# Interface replacements in a minibinder against an EthD family reductase

The target is an EthD family reductase from Hyphomicrobiales.

Target sequence: MIRRVSFIRRKDGITRDEFEAIWTGEHAAIVRQVPGIRGIRFSMIDHLAPADIGWDGVGETWFDTIADADRAFATEPFASRLAVNRPQFIGHAHSCYIVERDPVPPSALANLEEKK

Starting binder sequence: HTDFLLDVLSGDDRDDFRRFRRLVRRYFRENPEEDDLSYDELRRLFKRVNPGVSSADFLDFLSRLYGAYARRLRMDPEDVPWADFVRFLAA

Structure prediction before any mutation:
């Protein structure tokens, strides 16, 4: 399984609350319908981090393969819906595919307390 | 020539499109220095045609038109300039 990661900066003239509302609402509703999608995680970058790092959020989508992800986002009606939706709240974005390196998997440490 | 846009719309949506298009044309006549309308401005105009439209239904309506325009141009929807689409609605 692969993860497509998007770094997103809100458009000028909207607040972070307005950005989050569209992103996790209407935008997420479109994204969850694309064919072959396995999962979605949208994360707001904490305002307590170093001042403006240039991004407001990180979006992650899971697919079986890169080809599946590319095909999903090119499939109608989703391609047109996303193209119309993005300019409502996104100023710019940068996307990449990641290769996971998990020296300690997320669940491995959480389960130690339950064993006792 | 916008007739191909009607092909992606169903019955009631075709009547709404014709009324919506008249409002978009009127906007540009009344504001001759403007060459664009935002998504929110288009939604406000469309609500004058169909006051009960949901946000989801307006998105679907507009994205069908946008997709038809992109196909006419043989372009990916993400590459279509928004202002070109808006001016085409008014053409």
């Amino acid at each position: 399984m692969i993860r497509r990661v998007s770094f997103i900066r809100r458009k000028d003239g909207i607040t972070r609350d307005e950005f989050e509302a569209i992103w996790t609402g209407e935008h997420a509703a479109i994204v969850r319908q694309v064919p072959g999608i396995r999962g979605i995680r949208f994360s707001m970058i904490d305002h307590l981090a170093p001042a403006d790092i240039g991004w407001d959020g990180v979006g992650e989508t899971w697919f079986d393969t890169i080809a599946d992800a590319d095909r999903a986002f090119a499939t109608e009606p989703f391609a047109s819906r996303l193209a119309v939706n993005r300019p409502q709240f996104i100023g710019h974005a940068h996307s990449c595919y990641i290769v996971e390196r998990d020296p300690v998997p997320p669940s491995a440490l959480a389960n130690l307390e339950e064993k006792k | 020539h916008t007739d191909f846009l009607l092909d992606v719309l169903s019955g009631d949506d075709r009547d709404d499109f014709r009324r919506f298009r008249r409002l978009v044309r009127r906007y540009f006549r009344e504001n001759p220095e403007e060459d664009d309308l935002s998504y929110d401005e288009l939604r406000r105009l469309f609500k004058r045609v169909n006051p009960g439209v949901s946000s989801a239904d307006f998105l679907d309506f507009l994205s069908r038109l946008y997709g038809a325009y992109a196909r006419r141009l043989r372009m990916d929807p993400e590459d279509v300039p928004w202002a070109d689409f808006v001016r085409f609605l008014a053409a």

All structures and binding outcomes described here are computed predictions, not measurements.

## Helix 4 and the following loop

The first variant carries Y66M in binder helix 4, where the tyrosine rests against target A83 and V84. The predicted effect on binding is favorable, and this becomes the running best. M66 keeps both contacts and adds target S80, while binder W82 gains target P87. A flexible nonpolar chain may fit these small residues better than a rigid ring.

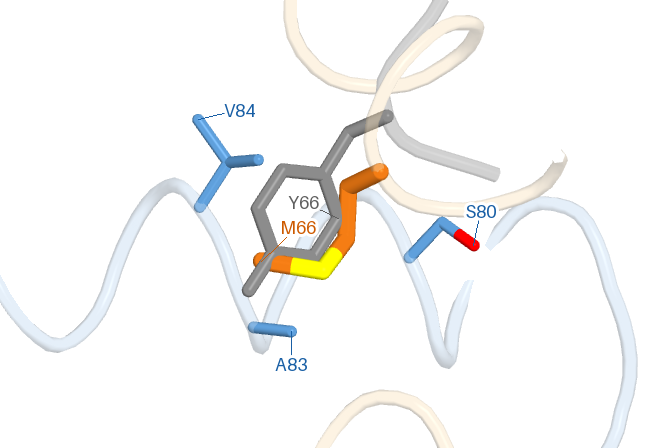
Y66M beside target S80, A83 and V84, with the old side chain gray, the new one orange and target residues blue. Here and below, any dashes link polar atoms that lie close in one sampled model; the text goes by what most predictions agree on, which may be fewer bonds.

M66A shortens the methionine that spans target S80, A83 and V84. This variant is predicted to underperform the running best, so M66 stays. Alanine only grazes target V84 and is probably too short to cover the patch.

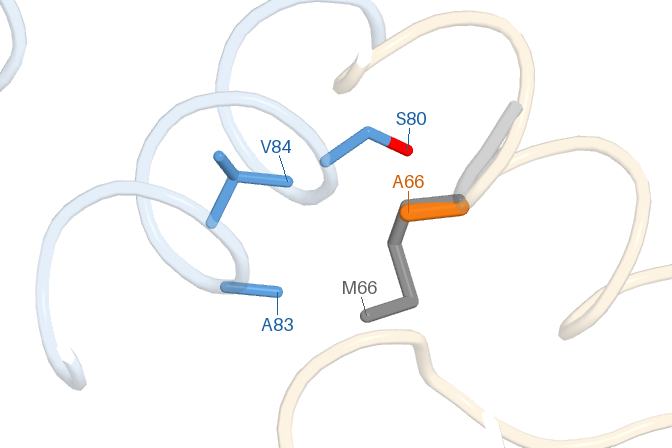
M66A with target S80, A83 and V84.

L59A+P77L replaces a helix 4 leucine touching target E26 and V84 and a loop proline lying against target A79 and S80. Under this pair, predicted binding is far worse, and neither replacement is kept. No reliable bound arrangement emerges, so contacts cannot show which is responsible.

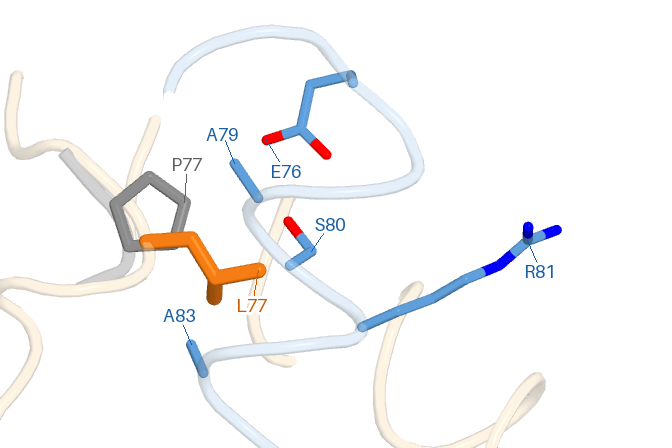
P77L laid onto the earlier design's pose, with target E76, A79, S80, R81 and A83.

## Helix 3 and the contacts around target V84

Y39R places arginine in binder helix 3, where tyrosine meets target V84 and Q88. Checked in silico, it looks like a large downgrade and is dropped. The binder can no longer be placed with confidence, which suggests that a flexible, charged chain cannot supply the ring's packing.

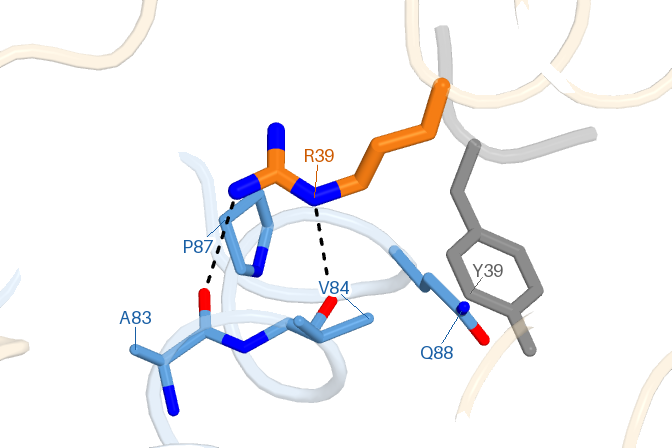
Y39R with target A83, V84, P87 and Q88.

Y39Q+E78F changes the same tyrosine along with a loop glutamate that brushes target A83 and R86. The pair is best read as a large downgrade to predicted binding and is set aside. Q39 hydrogen-bonds to the target V84 backbone and touches target Q88, while F78 meets target L82 and R86. Binder D40 gains a hydrogen bond to target Q88, and binder L59 loses target E26. The added contacts may not repay the loss of the tyrosine, although E78F could also contribute.

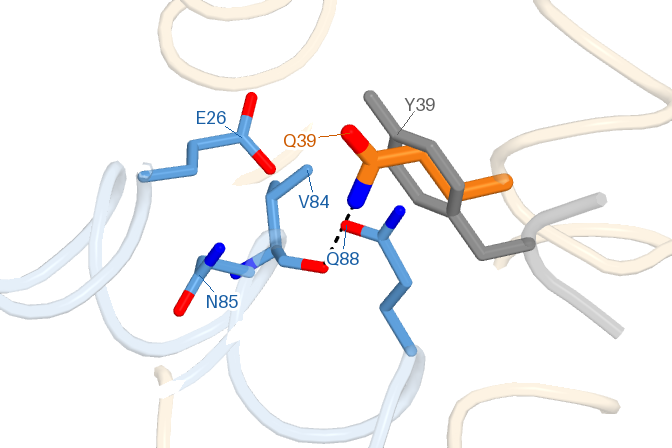
Y39Q with target E26, V84, N85 and Q88.

D40E+L62S alters a helix 3 aspartate with no stable target contact and a helix 4 leucine that sits against target V84. The pair probably makes no difference to predicted binding, and the running best stands. E40 only skims target Q88, and S62 hardly reaches target V84. Unless the two effects cancel, the leucine's full bulk appears dispensable.

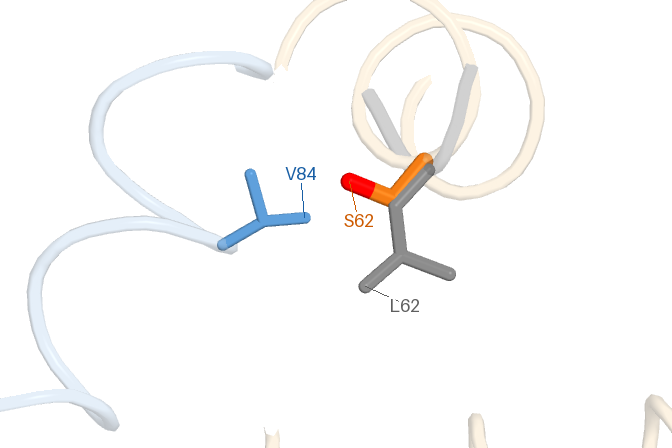
L62S with target V84.

L62K puts lysine in place of that leucine beside target V84. The computed verdict on binding is strongly unfavorable, and L62 stays. The prediction gives no dependable complex, plausibly because a charge is costly to bury against valine.

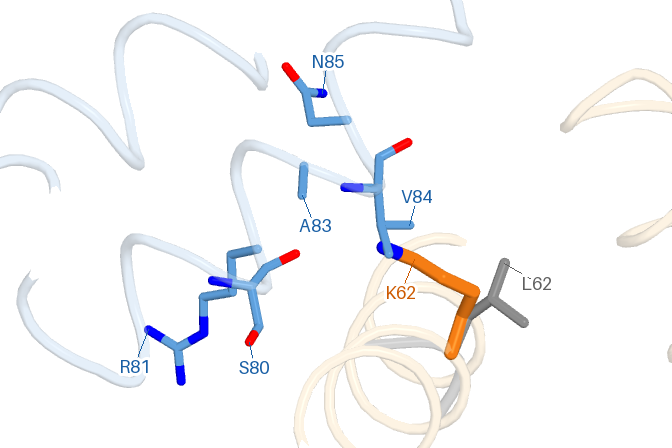
L62K superimposed on the earlier design's pose, with target S80, R81, A83, V84 and N85.

## The loop and helix 4 along target A79 to V84

L62F+P77A enlarges the leucine contacting target V84 and removes the proline over target A79 and S80. This variant is predicted to fall far short of the running best and is discarded. F62 still touches target V84, but A77 retains only target S80, and binder M66 loses target A83. Crowding by the ring or a loosened loop could each explain the result.

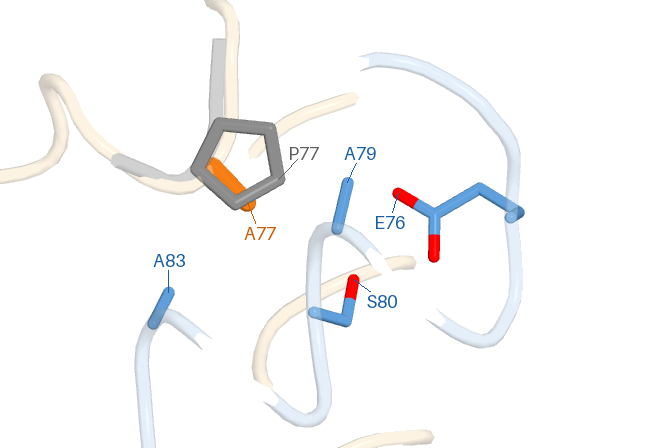
P77A with target E76, A79, S80 and A83.

D40E+P77Y lengthens the aspartate, which has no lasting target partner, and again replaces the proline over target A79 and S80. Under these replacements, modelled binding is far worse, and both are dropped. E40 remains unengaged, whereas Y77 hydrogen-bonds to target E76 and covers target A79, S80 and A83. Binder R71 gains a salt bridge to target E76, but binder L59 loses target E26 and binder M66 loses target S80. Because D40E was tolerated alongside L62S, suspicion falls on losing the proline, whose rigidity may shape the loop.

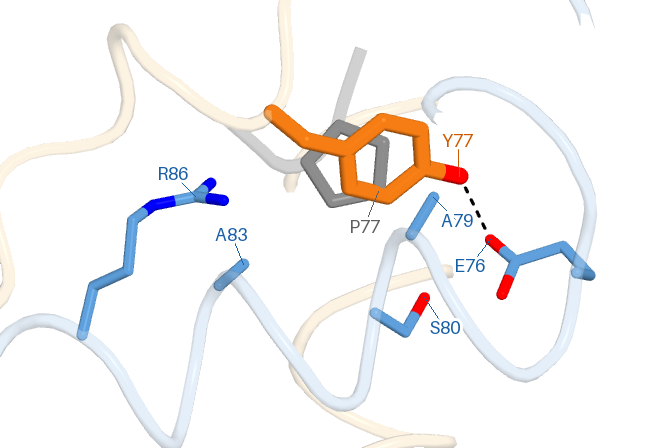
P77Y with target E76, A79, S80, A83 and R86.

M66K introduces a charge where methionine covers target S80, A83 and V84. In silico it looks like a downgrade, and the running best is unchanged. K66 touches target A83 and V84 and hydrogen-bonds to the A83 backbone, but gives up target S80. Binder L59 gains target N85, and binder E78 forms a salt bridge with target R86. The cost of stripping water from lysine may outweigh these additions.

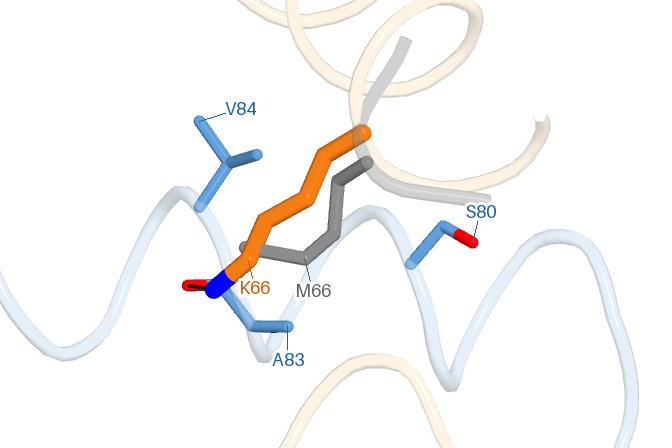
M66K with target S80, A83 and V84.

S55R+M66I changes a helix 4 serine lacking any consistent target contact and the methionine over target S80, A83 and V84. The pair counts as an upgrade to predicted binding and becomes the running best. R55 hydrogen-bonds to target Q88, and I66 lies against target S80 and A83, although neither I66 nor binder W82 now engages target V84. Arginine's reach or isoleucine's compact nonpolar shape could be responsible, as neither replacement is tested alone.

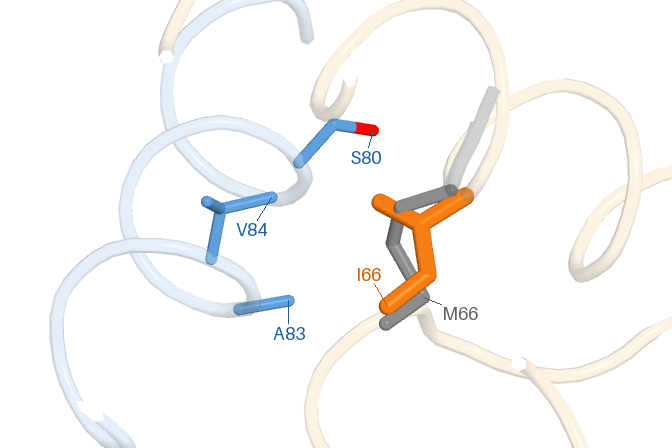
M66I with target S80, A83 and V84.

I66F puts an aromatic ring where isoleucine meets target S80 and A83. By prediction, it probably impairs binding severely, so I66 is retained. F66 touches target A83 and V84, binder W82 regains target V84, and binder D60 forms a salt bridge with target R81. Like the original tyrosine, however, the ring misses target S80, supporting the inference that an aliphatic chain fits this site better.

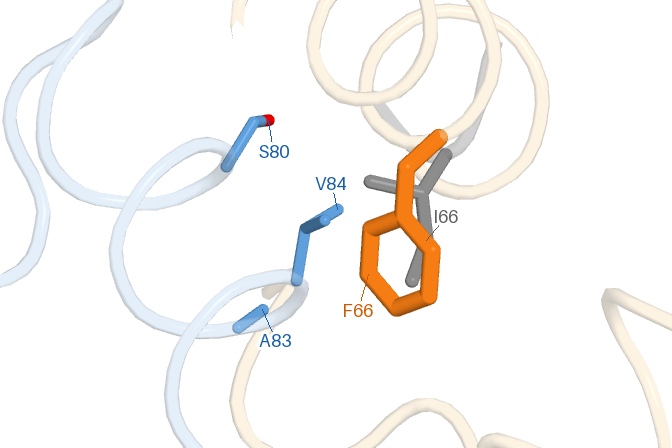
I66F with target S80, A83 and V84.

## Helices 3 and 4 facing target E26, V84 and Q88

L62M exchanges the leucine against target V84 for a longer, unbranched chain. The computed effect on binding is unfavorable, and leucine remains. M62 keeps target V84, which binder I66 and W82 now also touch, but binder R55 loses its hydrogen bond to target Q88. The longer chain may shift the interface at that bond's expense.

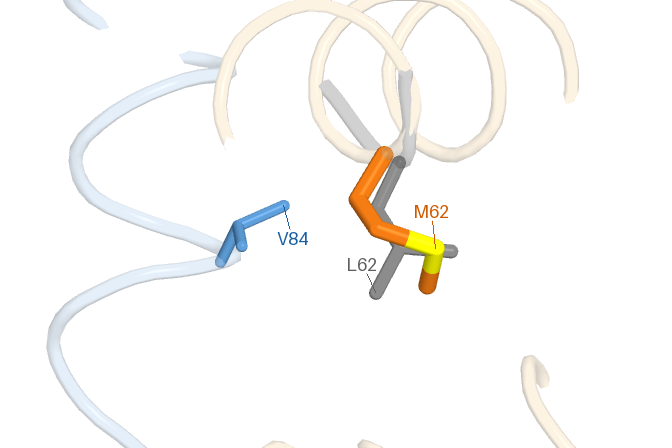
L62M with target V84.

Y39R+R55Y swaps the tyrosine on target V84 and Q88 with the arginine that hydrogen-bonds to target Q88. The resulting binder is expected to underperform the running best by a wide margin and is not carried forward. R39 keeps the tyrosine's partners and adds a salt bridge to target E26, which Y55 only brushes. The hydrogen bond from position 55 disappears, and binder L59 loses target E26 and V84. The placement of ring and charge appears to matter, consistent with the result for Y39R alone.

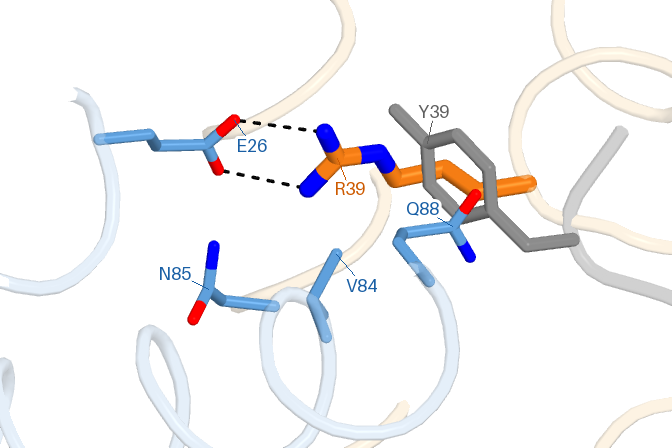
Y39R with target E26, V84, N85 and Q88.

L59N substitutes a polar amide for the leucine touching target E26 and V84. Under L59N, predicted binding is essentially unaffected, and the running best keeps leucine. N59 holds only target V84, while binder E78 gains a salt bridge to target R4. The position seems to tolerate a polar residue of similar size, though the salt bridge may mask a loss.

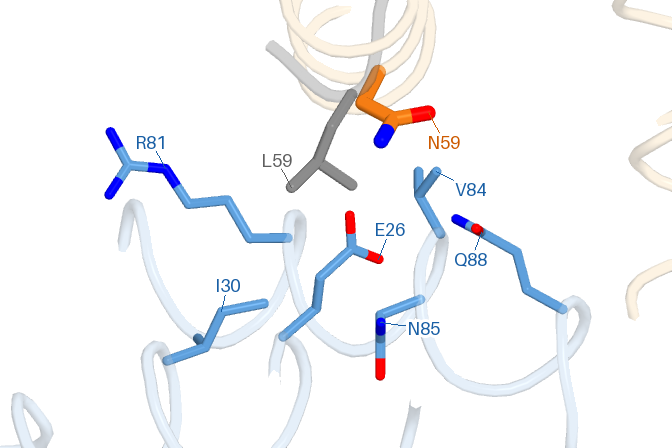
L59N with target E26, I30, R81, V84, N85 and Q88.

L59V+L62E replaces both leucines that meet target V84, the first of which also touches target E26. Checked computationally, the pair looks like a severe downgrade and is rejected. No trustworthy binding geometry is obtained. A charge at binder position 62 is the likelier cause, by analogy with L62K, but L59V cannot be excluded.

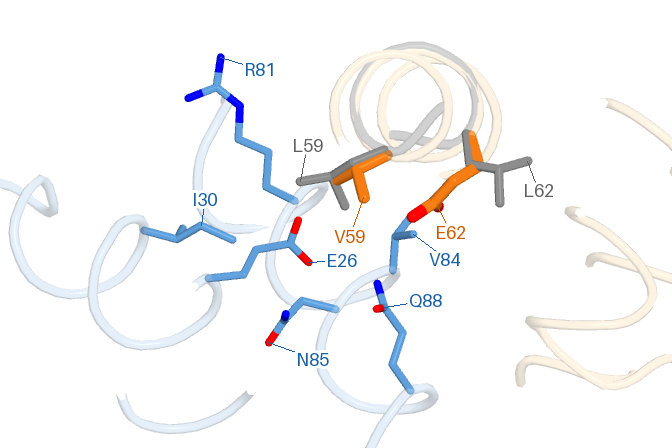
L59V+L62E overlaid on the earlier design's pose, with target E26, I30, R81, V84, N85 and Q88.

L59F+D76N enlarges the leucine against target E26 and V84 and neutralizes a loop aspartate with no persistent target contact. The pair amounts to an upgrade in predicted binding and becomes the running best. F59 leaves target E26 and spreads across target I30, R81, V84 and N85, while N76 just grazes target A74. Binder E78 gains a salt bridge to target R4, and binder W82 recovers target V84. The ring's broader packing is a plausible explanation, but its effect is not separated from that of D76N.

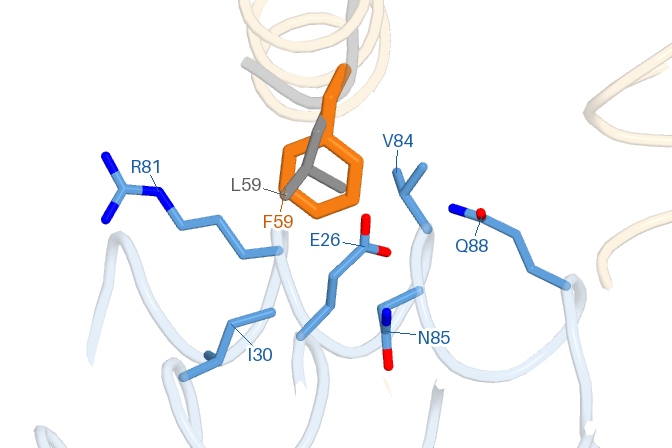
L59F with target E26, I30, R81, V84, N85 and Q88.

## The whole interface

The best design overall carries S55R+L59F+Y66I+D76N. It is predicted to bind far better than the starting design, and its interface is modelled with confidence.

Final binder sequence: HTDFLLDVLSGDDRDDFRRFRRLVRRYFRENPEEDDLSYDELRRLFKRVNPGVSRADFFDFLSRLIGAYARRLRMNPEDVPWADFVRFLAA

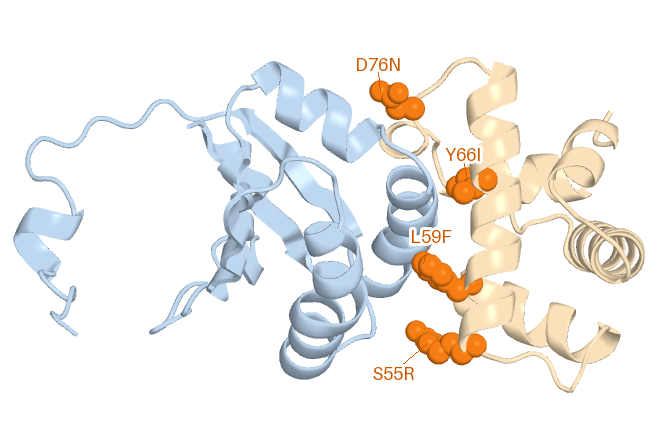
The final complex, with the target pale blue, the binder pale orange and side chains that differ from the start as orange spheres.

The predictions favor a binder that surrounds target V84 with uncharged, largely nonpolar side chains, here Y39, F59, L62 and W82. Tyrosine is preferred at binder position 39, where it also reaches target Q88. Position 59 tolerates asparagine, but the best design has phenylalanine there, introduced together with D76N. Position 62 suits leucine and, alongside D40E, accepts serine.

Around target S80, the predictions favor a medium-sized aliphatic residue, methionine or isoleucine, at binder position 66. They also favor keeping binder P77, although it is only ever replaced in pairs. Binder S63 lies against target S80 and R81 but, like W82, is never varied. Charged residues appear useful where they have partners: in the final model, binder R55 pairs with target E26 and hydrogen-bonds to target Q88, and binder E78 pairs with target R4.

The predictions disfavor arginine at binder position 39, a charge or methionine at 62, and alanine, lysine or an aromatic ring at 66. They also argue against trading the central packing for extra polar contacts, since several variants gain hydrogen bonds or salt bridges and still lose predicted binding.